A binder for this site has to cover greasy and aromatic side chains while also accommodating the charged groups and backbone polar atoms scattered among them, on a surface that is part helix and part loop. The target is a cupin type-2 domain-containing protein from Verticillium longisporum, and the binder is a helical miniprotein of 64 residues. Every structure and binding effect described here is computed, not measured.

Target sequence: MPLRGPVSVTAYKKSTAEIVQIGPMTGYIYEDGSHTDTRVGCATLEIPPGVKGPPMHWHRFHDELFFIVKGTVRFSTPEGDTDLQAGELMVVPPRAVHTFSNPSETEGAEFYMTATPGYYIDYFRMLGKITADRAKLTTAETEHLMALFGTYPPEVESEP

Starting binder: NEKRRLKAEFQRLKMKVHKKFVKTGDEKYFDAVDKINEAFVKFVLAGISDETLERRFKEAMAAV

The predicted pose of the binder on its target:
């Protein structure tokens, strides 16, 4: 059995990163798992002043790490809110109900996130396509799309 | 290479299933989601053989 190593490294620059527009938020896709055998993906998201993120949700299969690059990001859970500043990090394991927002009315915010596994980066692409087409999805259609990426509103139970 | 190809096929299948749900409203397309996710978990989390992965992909396709 041949041993194949080492593999190449890959550099990403924001100036040439794939850009997705998700409503008022701008995402920069760096690694979508293509160079990591789907083990990890990463992106950044810029959140304008006062912008709220998605409704509360949880993920069935992946962890997320959110490292704050700029400004303040508010993470909301059923237990309450936590505001994080640049240099601080939130860990969201599978089944943890959460969302995020920018609580500042005057300053932009940005986080750098990783997803493990990296399949979830494709969800950002999907949201960008829907927003670019100006399609308006019903609640049920939105929940179906979320479920395709292992993502559920708090009302959905993770059991049988 | 084969994982990259299958990842692209899963993405196309996800879009197909979503579009069918949007068009029809039929709850069976949530059942298709379960098939896709089951195959996906095996694909990305467990390091299963290509043969098992391809079987799971074909099962997900049949749910559409």
């Amino acid at each position: 059995m041949p041993l194949r190593g080492p593999v190449s490294v890959t550099a990403y620059k924001k100036s040439t990163a794939e850009i997705v527009q998700i409503g008022p938020m701008t995402g920069y896709i760096y690694e979508d798992g293509s160079h990591t055998d789907t083990r990890v993906g990463c992106a950044t998201l810029e959140i304008p002043p006062g912008v709220k993120g998605p409704p509360m949700h949880w993920h069935r299969f992946h962890d997320e790490l959110f490292f704050i690059v700029k400004g303040t990001v508010r993470f909301s859970t059923p237990e309450g809110d936590t505001d994080l500043q640049a240099g601080e990090l939130m860990v969201v394991p599978p089944r943890a109900v959460h969302t995020f927002s920018n609580p500042s009315e005057t300053e932009g915010a940005e986080f750098y996130m990783t997803a493990t596994p990296g399949y979830y980066i494709d969800y950002f692409r999907m949201l960008g396509k829907i927003t670019a087409d100006r399609a308006k999805l019903t609640t049920a259609e939105t929940e179906h799309l979320m479920a395709l990426f292992g993502t559920y509103p708090p009302e959905v139970e993770s059991e049988p | 290479n084969e994982k990259r190809r299958l990842k692209a096929e899963f993405q196309r299948l996800k879009m197909k299933v979503h579009k069918k749900f949007v068009k029809t409203g039929d709850e069976k397309y949530f059942d298709a989601v379960d098939k896709i996710n089951e195959a996906f978990v095996k694909f990305v989390l467990a390091g299963i053989s290509d043969e098992t992965l391809e079987r799971r992909f074909k099962e997900a396709m049949a749910a559409v």

Edits always name binder residues, and each step modifies the running best, which at first is the starting design.

Step 1 is K7L+N37Q. K7, on helix 1, hydrogen-bonds to the backbone of target D32, while N37, on helix 2, lies against target F61 and bonds to the backbone of A147. The variant is predicted to bind worse and is dropped. L7 now touches target T38, and Q37 keeps F61 but bonds to Y119 instead. Both original backbone bonds are gone, and either loss could be the cost.

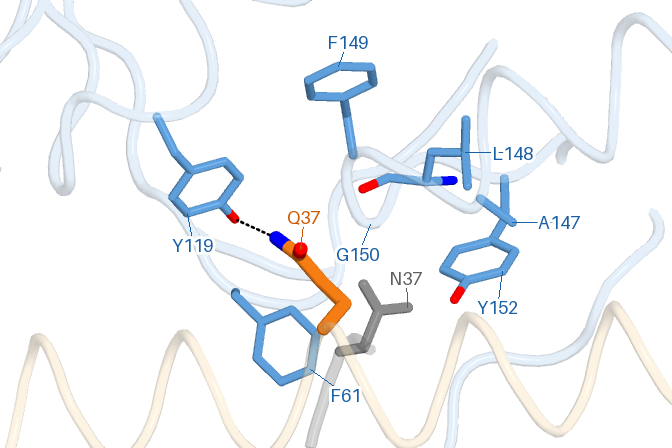
N37Q near target F61, Y119 and A147, with the old side chain gray, the new one orange and target residues blue. Throughout, dashed lines are the polar contacts of just the one model drawn; the discussion ignores those that don't recur across predictions.

Step 2, K14M+F21L+V22L, falls entirely on helix 1. K14 bonds to the backbone of target L148 and rests on L148 and F149, F21 covers target A140 and H144, and V22 touches target E141. The predicted effect is strongly negative. No reliable bound arrangement emerges, so the cause is uncertain, though methionine cannot supply lysine's hydrogen bond and leucine lacks a flat ring.

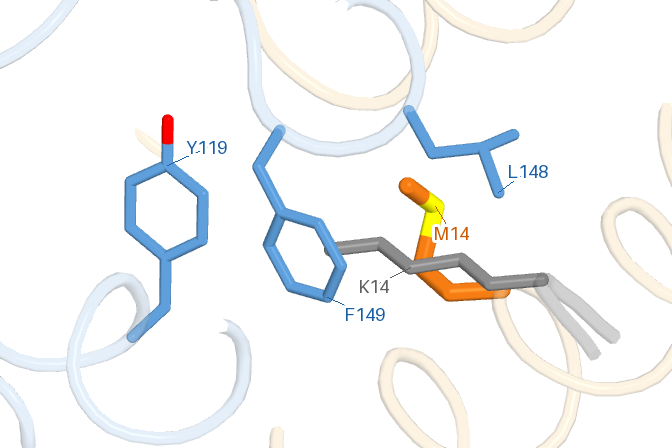
K14M beside target Y119, L148 and F149.

Step 3 is H18R+N37D. H18 nestles among target E141, H144, L145 and L148 and bonds to H144; N37 holds the target's A147 backbone. This pair is predicted to bind far more weakly, and its placement on the target is unreliable. Arginine may be too long for the histidine's niche, and aspartate cannot donate a hydrogen bond to a backbone carbonyl, but the two effects cannot be separated.

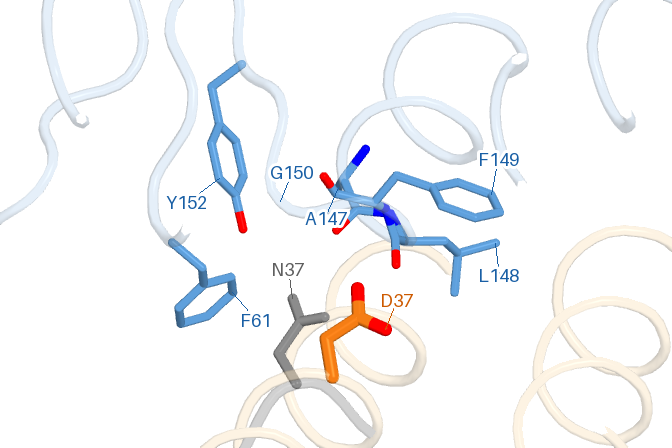
N37D near target F61, A147 and L148, with the variant laid onto the earlier design's pose.

Step 4 tests F21R alone, replacing the ring that covers target A140 and H144. It underperforms in silico. R21 reaches only H144, and the binder's H18 loses its bond to H144 and its contact with target E141 and L145. New hydrogen bonds earlier in helix 1 do not compensate. The ring probably both covers this patch and helps seat H18.

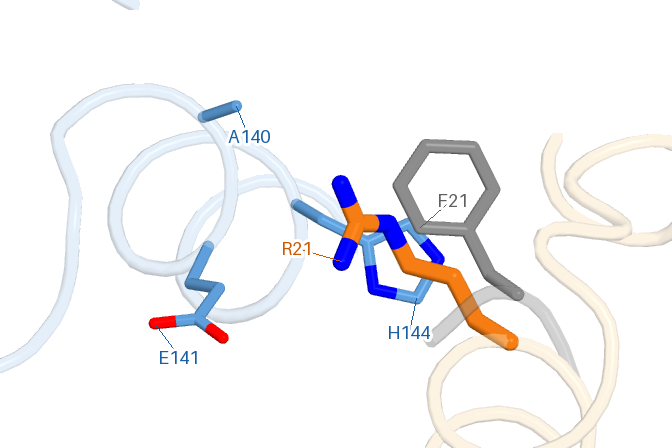
F21R beside target A140, E141 and H144.

In step 5, K14R+I36E, one edit changes the lysine at target L148 and F149, and the other a helix 2 residue with no consistent target contact. The combination is expected to hurt badly, and no dependable complex is obtained. Arginine may fit the lysine's place poorly, or glutamate may disturb the binder's own hydrophobic packing.

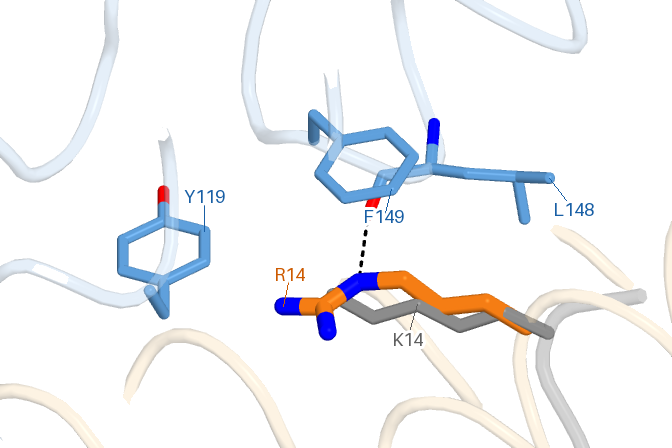
K14R near target Y119, L148 and F149.

Step 6 combines K7W+F21N+F40L, altering the bond to target D32, the ring over A140 and H144, and the helix 2 ring against target Y119. The design is predicted to bind much worse. Its position on the target is too uncertain to read contacts from. Losing the ring at 21 fits step 4, but the other edits may contribute.

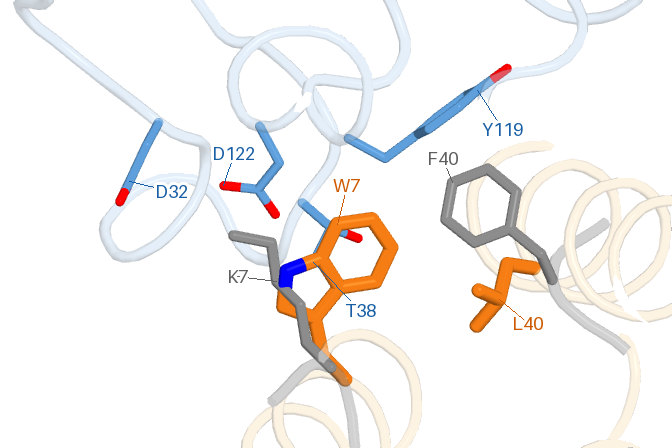
K7W and F40L near target D32, T38, Y119 and D122.

Step 7, E59K, reverses a charge on helix 3, where the glutamate has no lasting contact with the target. The predicted effect is neutral, and the starting design remains the running best. K59 also stays clear of the target, which probably explains the indifference, although a few contacts elsewhere drop out.

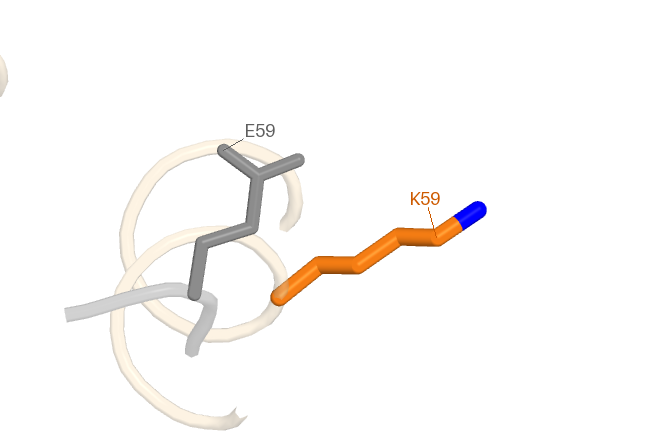
E59K, with the old binder laid onto the new pose and no target residue close enough to draw.

Step 8 is Q11M+N37T+L45M. Q11 only grazes target D122, M126 and F149, N37 meets target F61 and the A147 backbone, and L45 rests on target P117. The variant is predicted to bind better and becomes the running best. M11 settles against the residues that glutamine grazed, T37 gives up the backbone bond but touches F61 and Y119, and M45 stays on P117. Added nonpolar contact is a plausible reason, though no single edit can be credited.

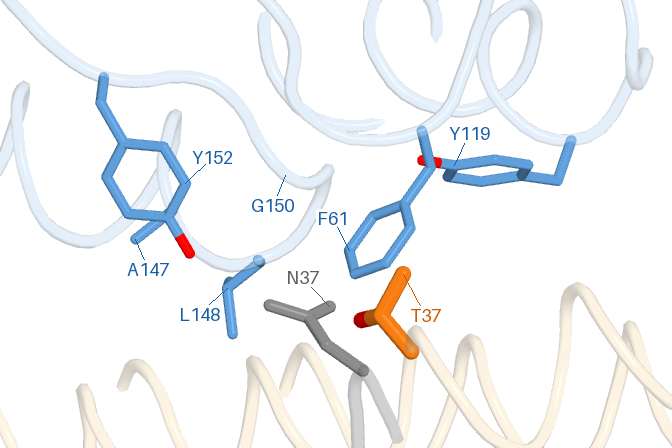
N37T among target F61, Y119, A147 and L148.

Step 9 applies V17T+F40L to this new design, in which V17 skims target H144 and L148 and F40 lies on target T38 and Y119. The predicted effect is negative. T17 skims only H144, and L40 keeps Y119 but no longer reaches T38. Either a smaller side chain at 40 or a more polar one at 17 could be responsible.

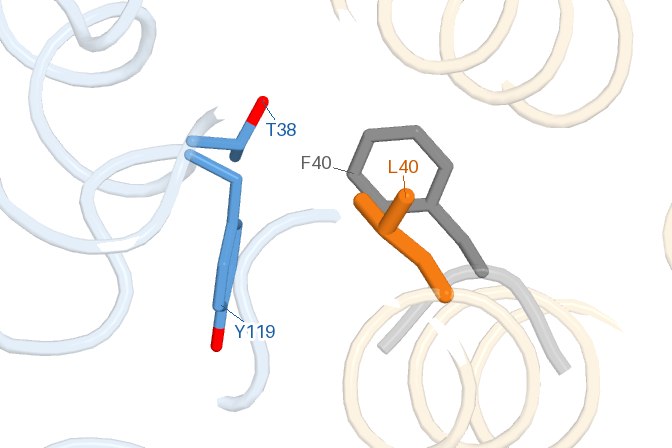
F40L beside target T38 and Y119.

Step 10, F40H, changes only the ring on target T38 and Y119. It is predicted to bind more weakly. Like leucine, H40 retains Y119 and loses T38, and the binder's Y29 and F30 lose contact with target H144 and A147, respectively. A salt bridge from K7 to target D32 appears without rescuing it. The position seems to suit a large nonpolar ring better than a smaller polar one.

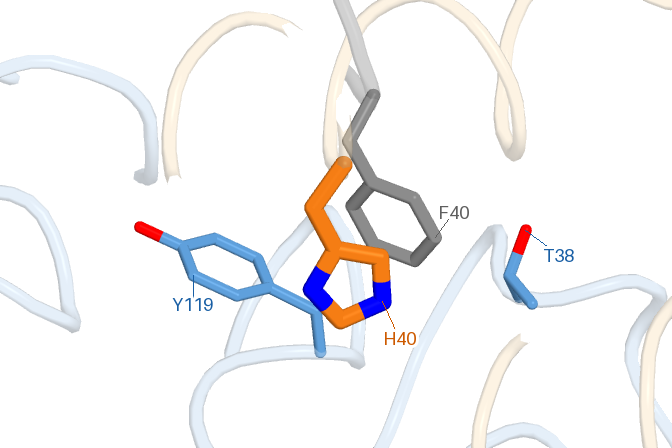
F40H beside target T38 and Y119.

Step 11 is V17I, at the valine that skims target H144 and L148. It outperforms in silico and is carried forward. I17 only brushes H144, so the contacts do not explain the gain. Better packing within the binder, or isoleucine's somewhat greater helix preference, is possible.

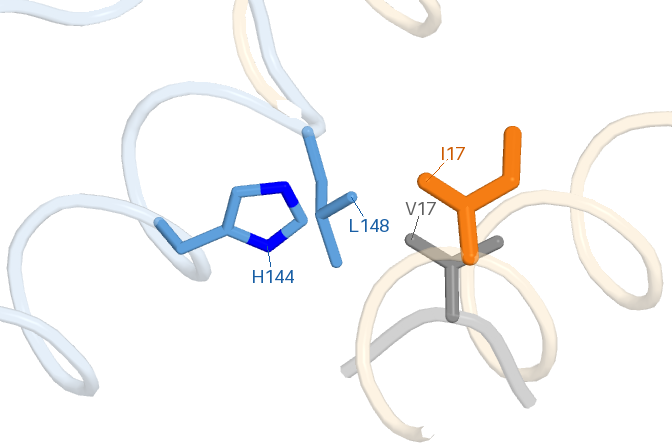
V17I near target H144 and L148.

Step 12, T37N+K42D, restores asparagine where threonine touches target F61 and Y119, and reverses a helix 2 charge that has no regular target partner. The pair is expected to help and becomes the running best. N37 keeps F61 and bonds to the backbone of both A147 and L148, while D42 stays out of contact. The binder's F10 now meets target Y119 as F40 leaves it, and K3 pairs with target D37. The backbone bonds are an attractive explanation and suggest that step 8 gained despite its threonine, but the charge change may also count.

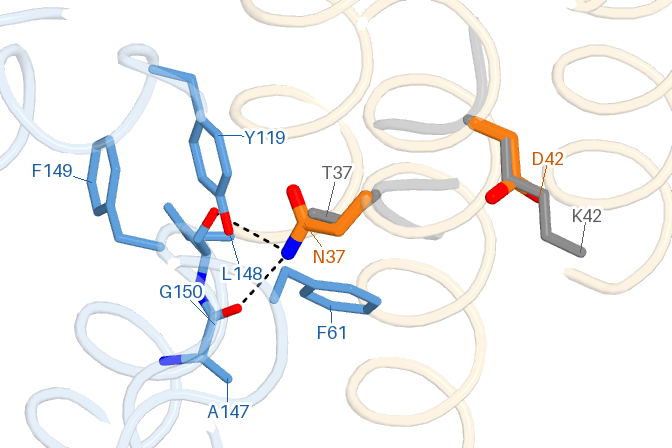
T37N and K42D, with target F61, Y119, A147 and L148 among the residues drawn.

Step 13, F21Y, adds a hydroxyl to the ring over target A140 and H144. Predicted binding is essentially unchanged, so phenylalanine stays. Y21 covers the same residues, supporting the inference that the aromatic face is what matters.

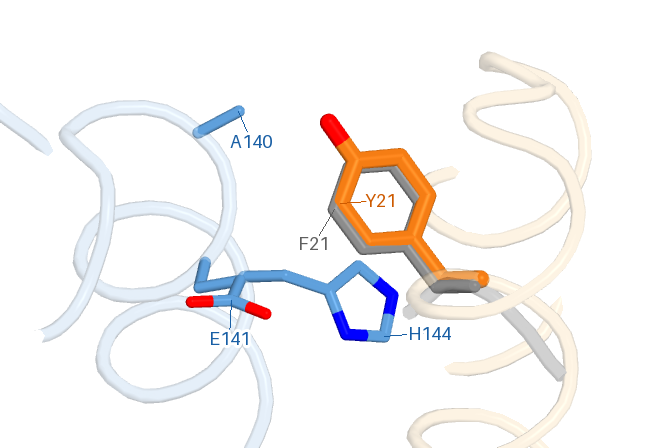
F21Y beside target A140, E141 and H144.

Step 14 is D34A+V41L on helix 2. In the running best, D34 forms a salt bridge with target R60 and a hydrogen bond to Y152, and V41 sits on target F61 and P117. The variant is predicted to bind worse. A34 hardly reaches its former partners, and the binder's E38 also loses its bridge to R60, whereas L41 keeps the valine's contacts. The broken polar network is the likelier cause, though it is not tested alone.

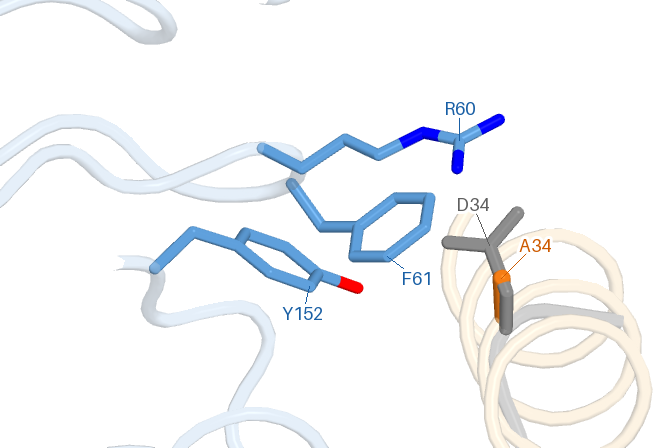
D34A near target R60, F61 and Y152.

Step 15, K3A+K7R, changes two helix 1 lysines. K3 pairs with target D37 but lies near the like charge of R39, and K7 now pairs with target D122. The predicted effect is negligible, and neither edit is kept. A3 loses its salt bridge, while R7 holds D122 and adds bonds to target T38 and the D32 backbone. Gains and losses may cancel, or these contacts may be worth little.

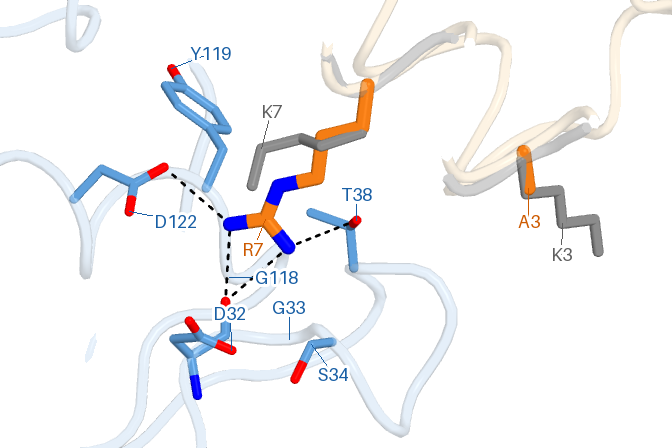
K7R and K3A, with target D32, T38, Y119 and D122 among the residues drawn.

Step 16 is K3V+M11D, removing the lysine paired with target D37 and the methionine that now touches target F149. The variant performs about as well in silico and is not adopted. V3 still touches D37, and D11 leaves F149 and sits near the like-charged target D122. The contacts do not explain why this is tolerated, and the result cautions against crediting M11 for step 8.

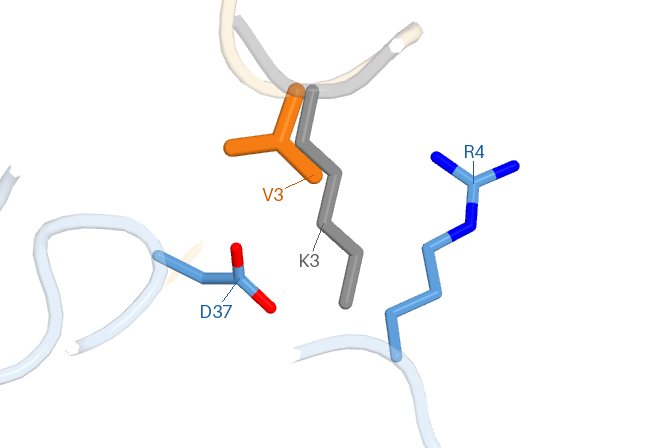
K3V near target R4 and D37.

Step 17, M15Y, enlarges a helix 1 residue that is now only loosely in touch with target M126 and L148. It is predicted to bind about equally well, so methionine stays. Y15 leans on L148, but extra contact at this apparently peripheral position seems to add little.

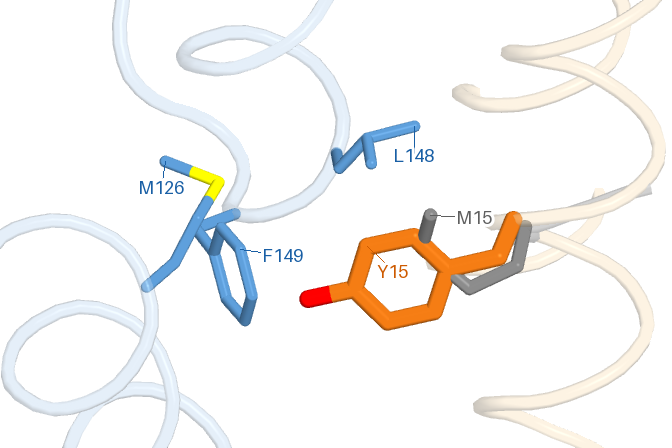
M15Y near target M126, L148 and F149.

Step 18 is D34W+N37W+V44Q. D34 engages target R60 and Y152, N37 meets target F61 and the A147 and L148 backbone, and V44 rests on target T38 and R39. The predicted effect is large and negative. W34 touches R60 and Y152 without the polar bonds, W37 keeps the backbone bonds and spreads onto Y119, L148 and F149, and Q44 bonds to T38. Meanwhile the binder's K7, F10 and M11 lose target D122, Y119 and F149, respectively. The added bulk may push helix 1 away, on top of the lost salt bridge.

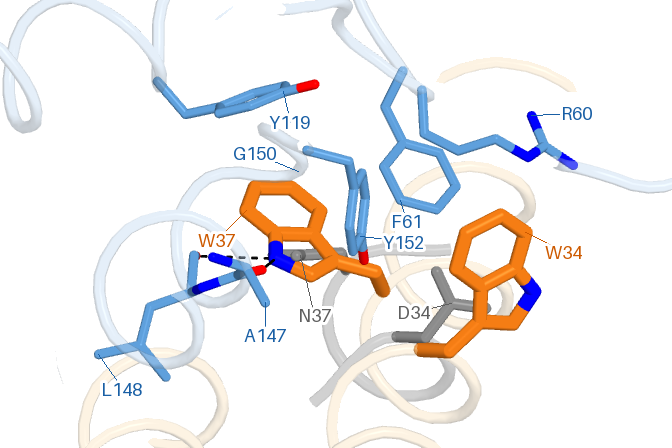
N37W and D34W among target R60, F61, Y119, A147, L148 and Y152.

Step 19, Y29H+V41P, changes a tyrosine that lies against target H144 and bonds to it through its own backbone, along with the valine on target F61 and P117. The design is predicted to bind far more weakly. H29 keeps the backbone bond but not the side-chain contact, P41 loses P117, and the binder's H18 comes off target L148. Proline probably distorts helix 2, although the smaller ring at 29 may share the blame.

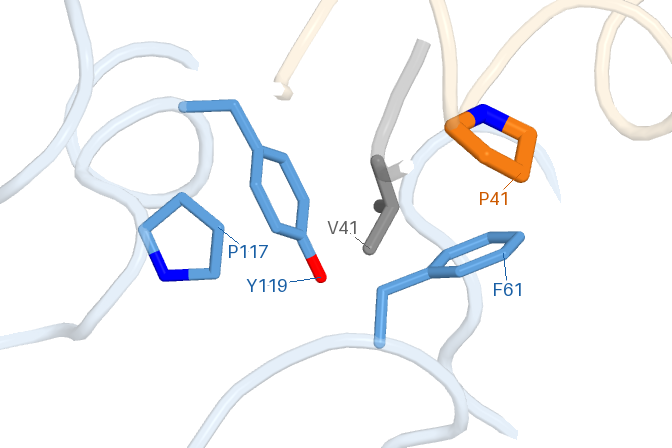
V41P near target F61, P117 and Y119.

The best design overall is the one from step 12, carrying Q11M+V17I+K42D+L45M with the original N37 restored. It is predicted to bind far better than the start, with a confidently modelled interface.

Final binder: NEKRRLKAEFMRLKMKIHKKFVKTGDEKYFDAVDKINEAFVDFVMAGISDETLERRFKEAMAAV

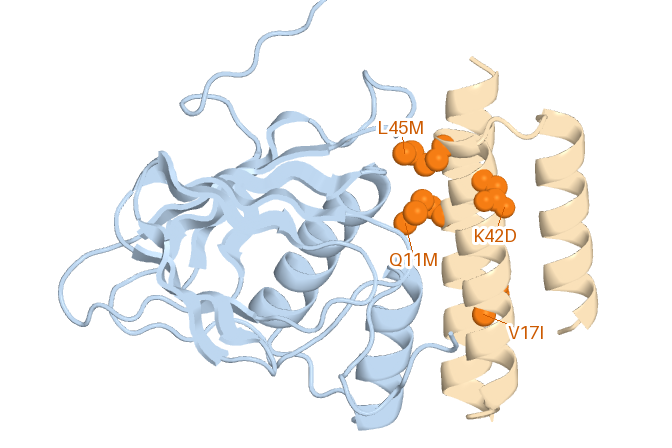
The whole final complex, with the target pale blue, the binder pale orange and side chains that differ from the start as orange spheres.

The predictions favor a binder that wraps the target's helix from A140 to F149. That means an aromatic ring at binder position 21, phenylalanine or tyrosine, over A140 and H144, with Y29, F30 and V33 covering the neighboring surface. H18 and K14 supply hydrogen bonds to target H144 and the L148 backbone, and both look worth keeping, though they were changed only alongside other edits.

Along helix 2, the predictions favor a compact hydrogen-bond donor at 37 for the target's A147 and L148 backbone, and acids at 34 and 38 facing target R60. They also favor phenylalanine at 40 by target T38, with nonpolar side chains at 41, 44 and 45 for the loop surface around target F61, P117 and T38. Isoleucine is preferred at 17 for reasons the contacts leave open, while binder positions 3, 11, 15 and 59 appear more forgiving. The changes to avoid are polar replacements for the rings at 21 and 40 and, on the weaker evidence of combined edits, loss of the acid at 34, tryptophans crowded at 34 and 37, and proline within helix 2.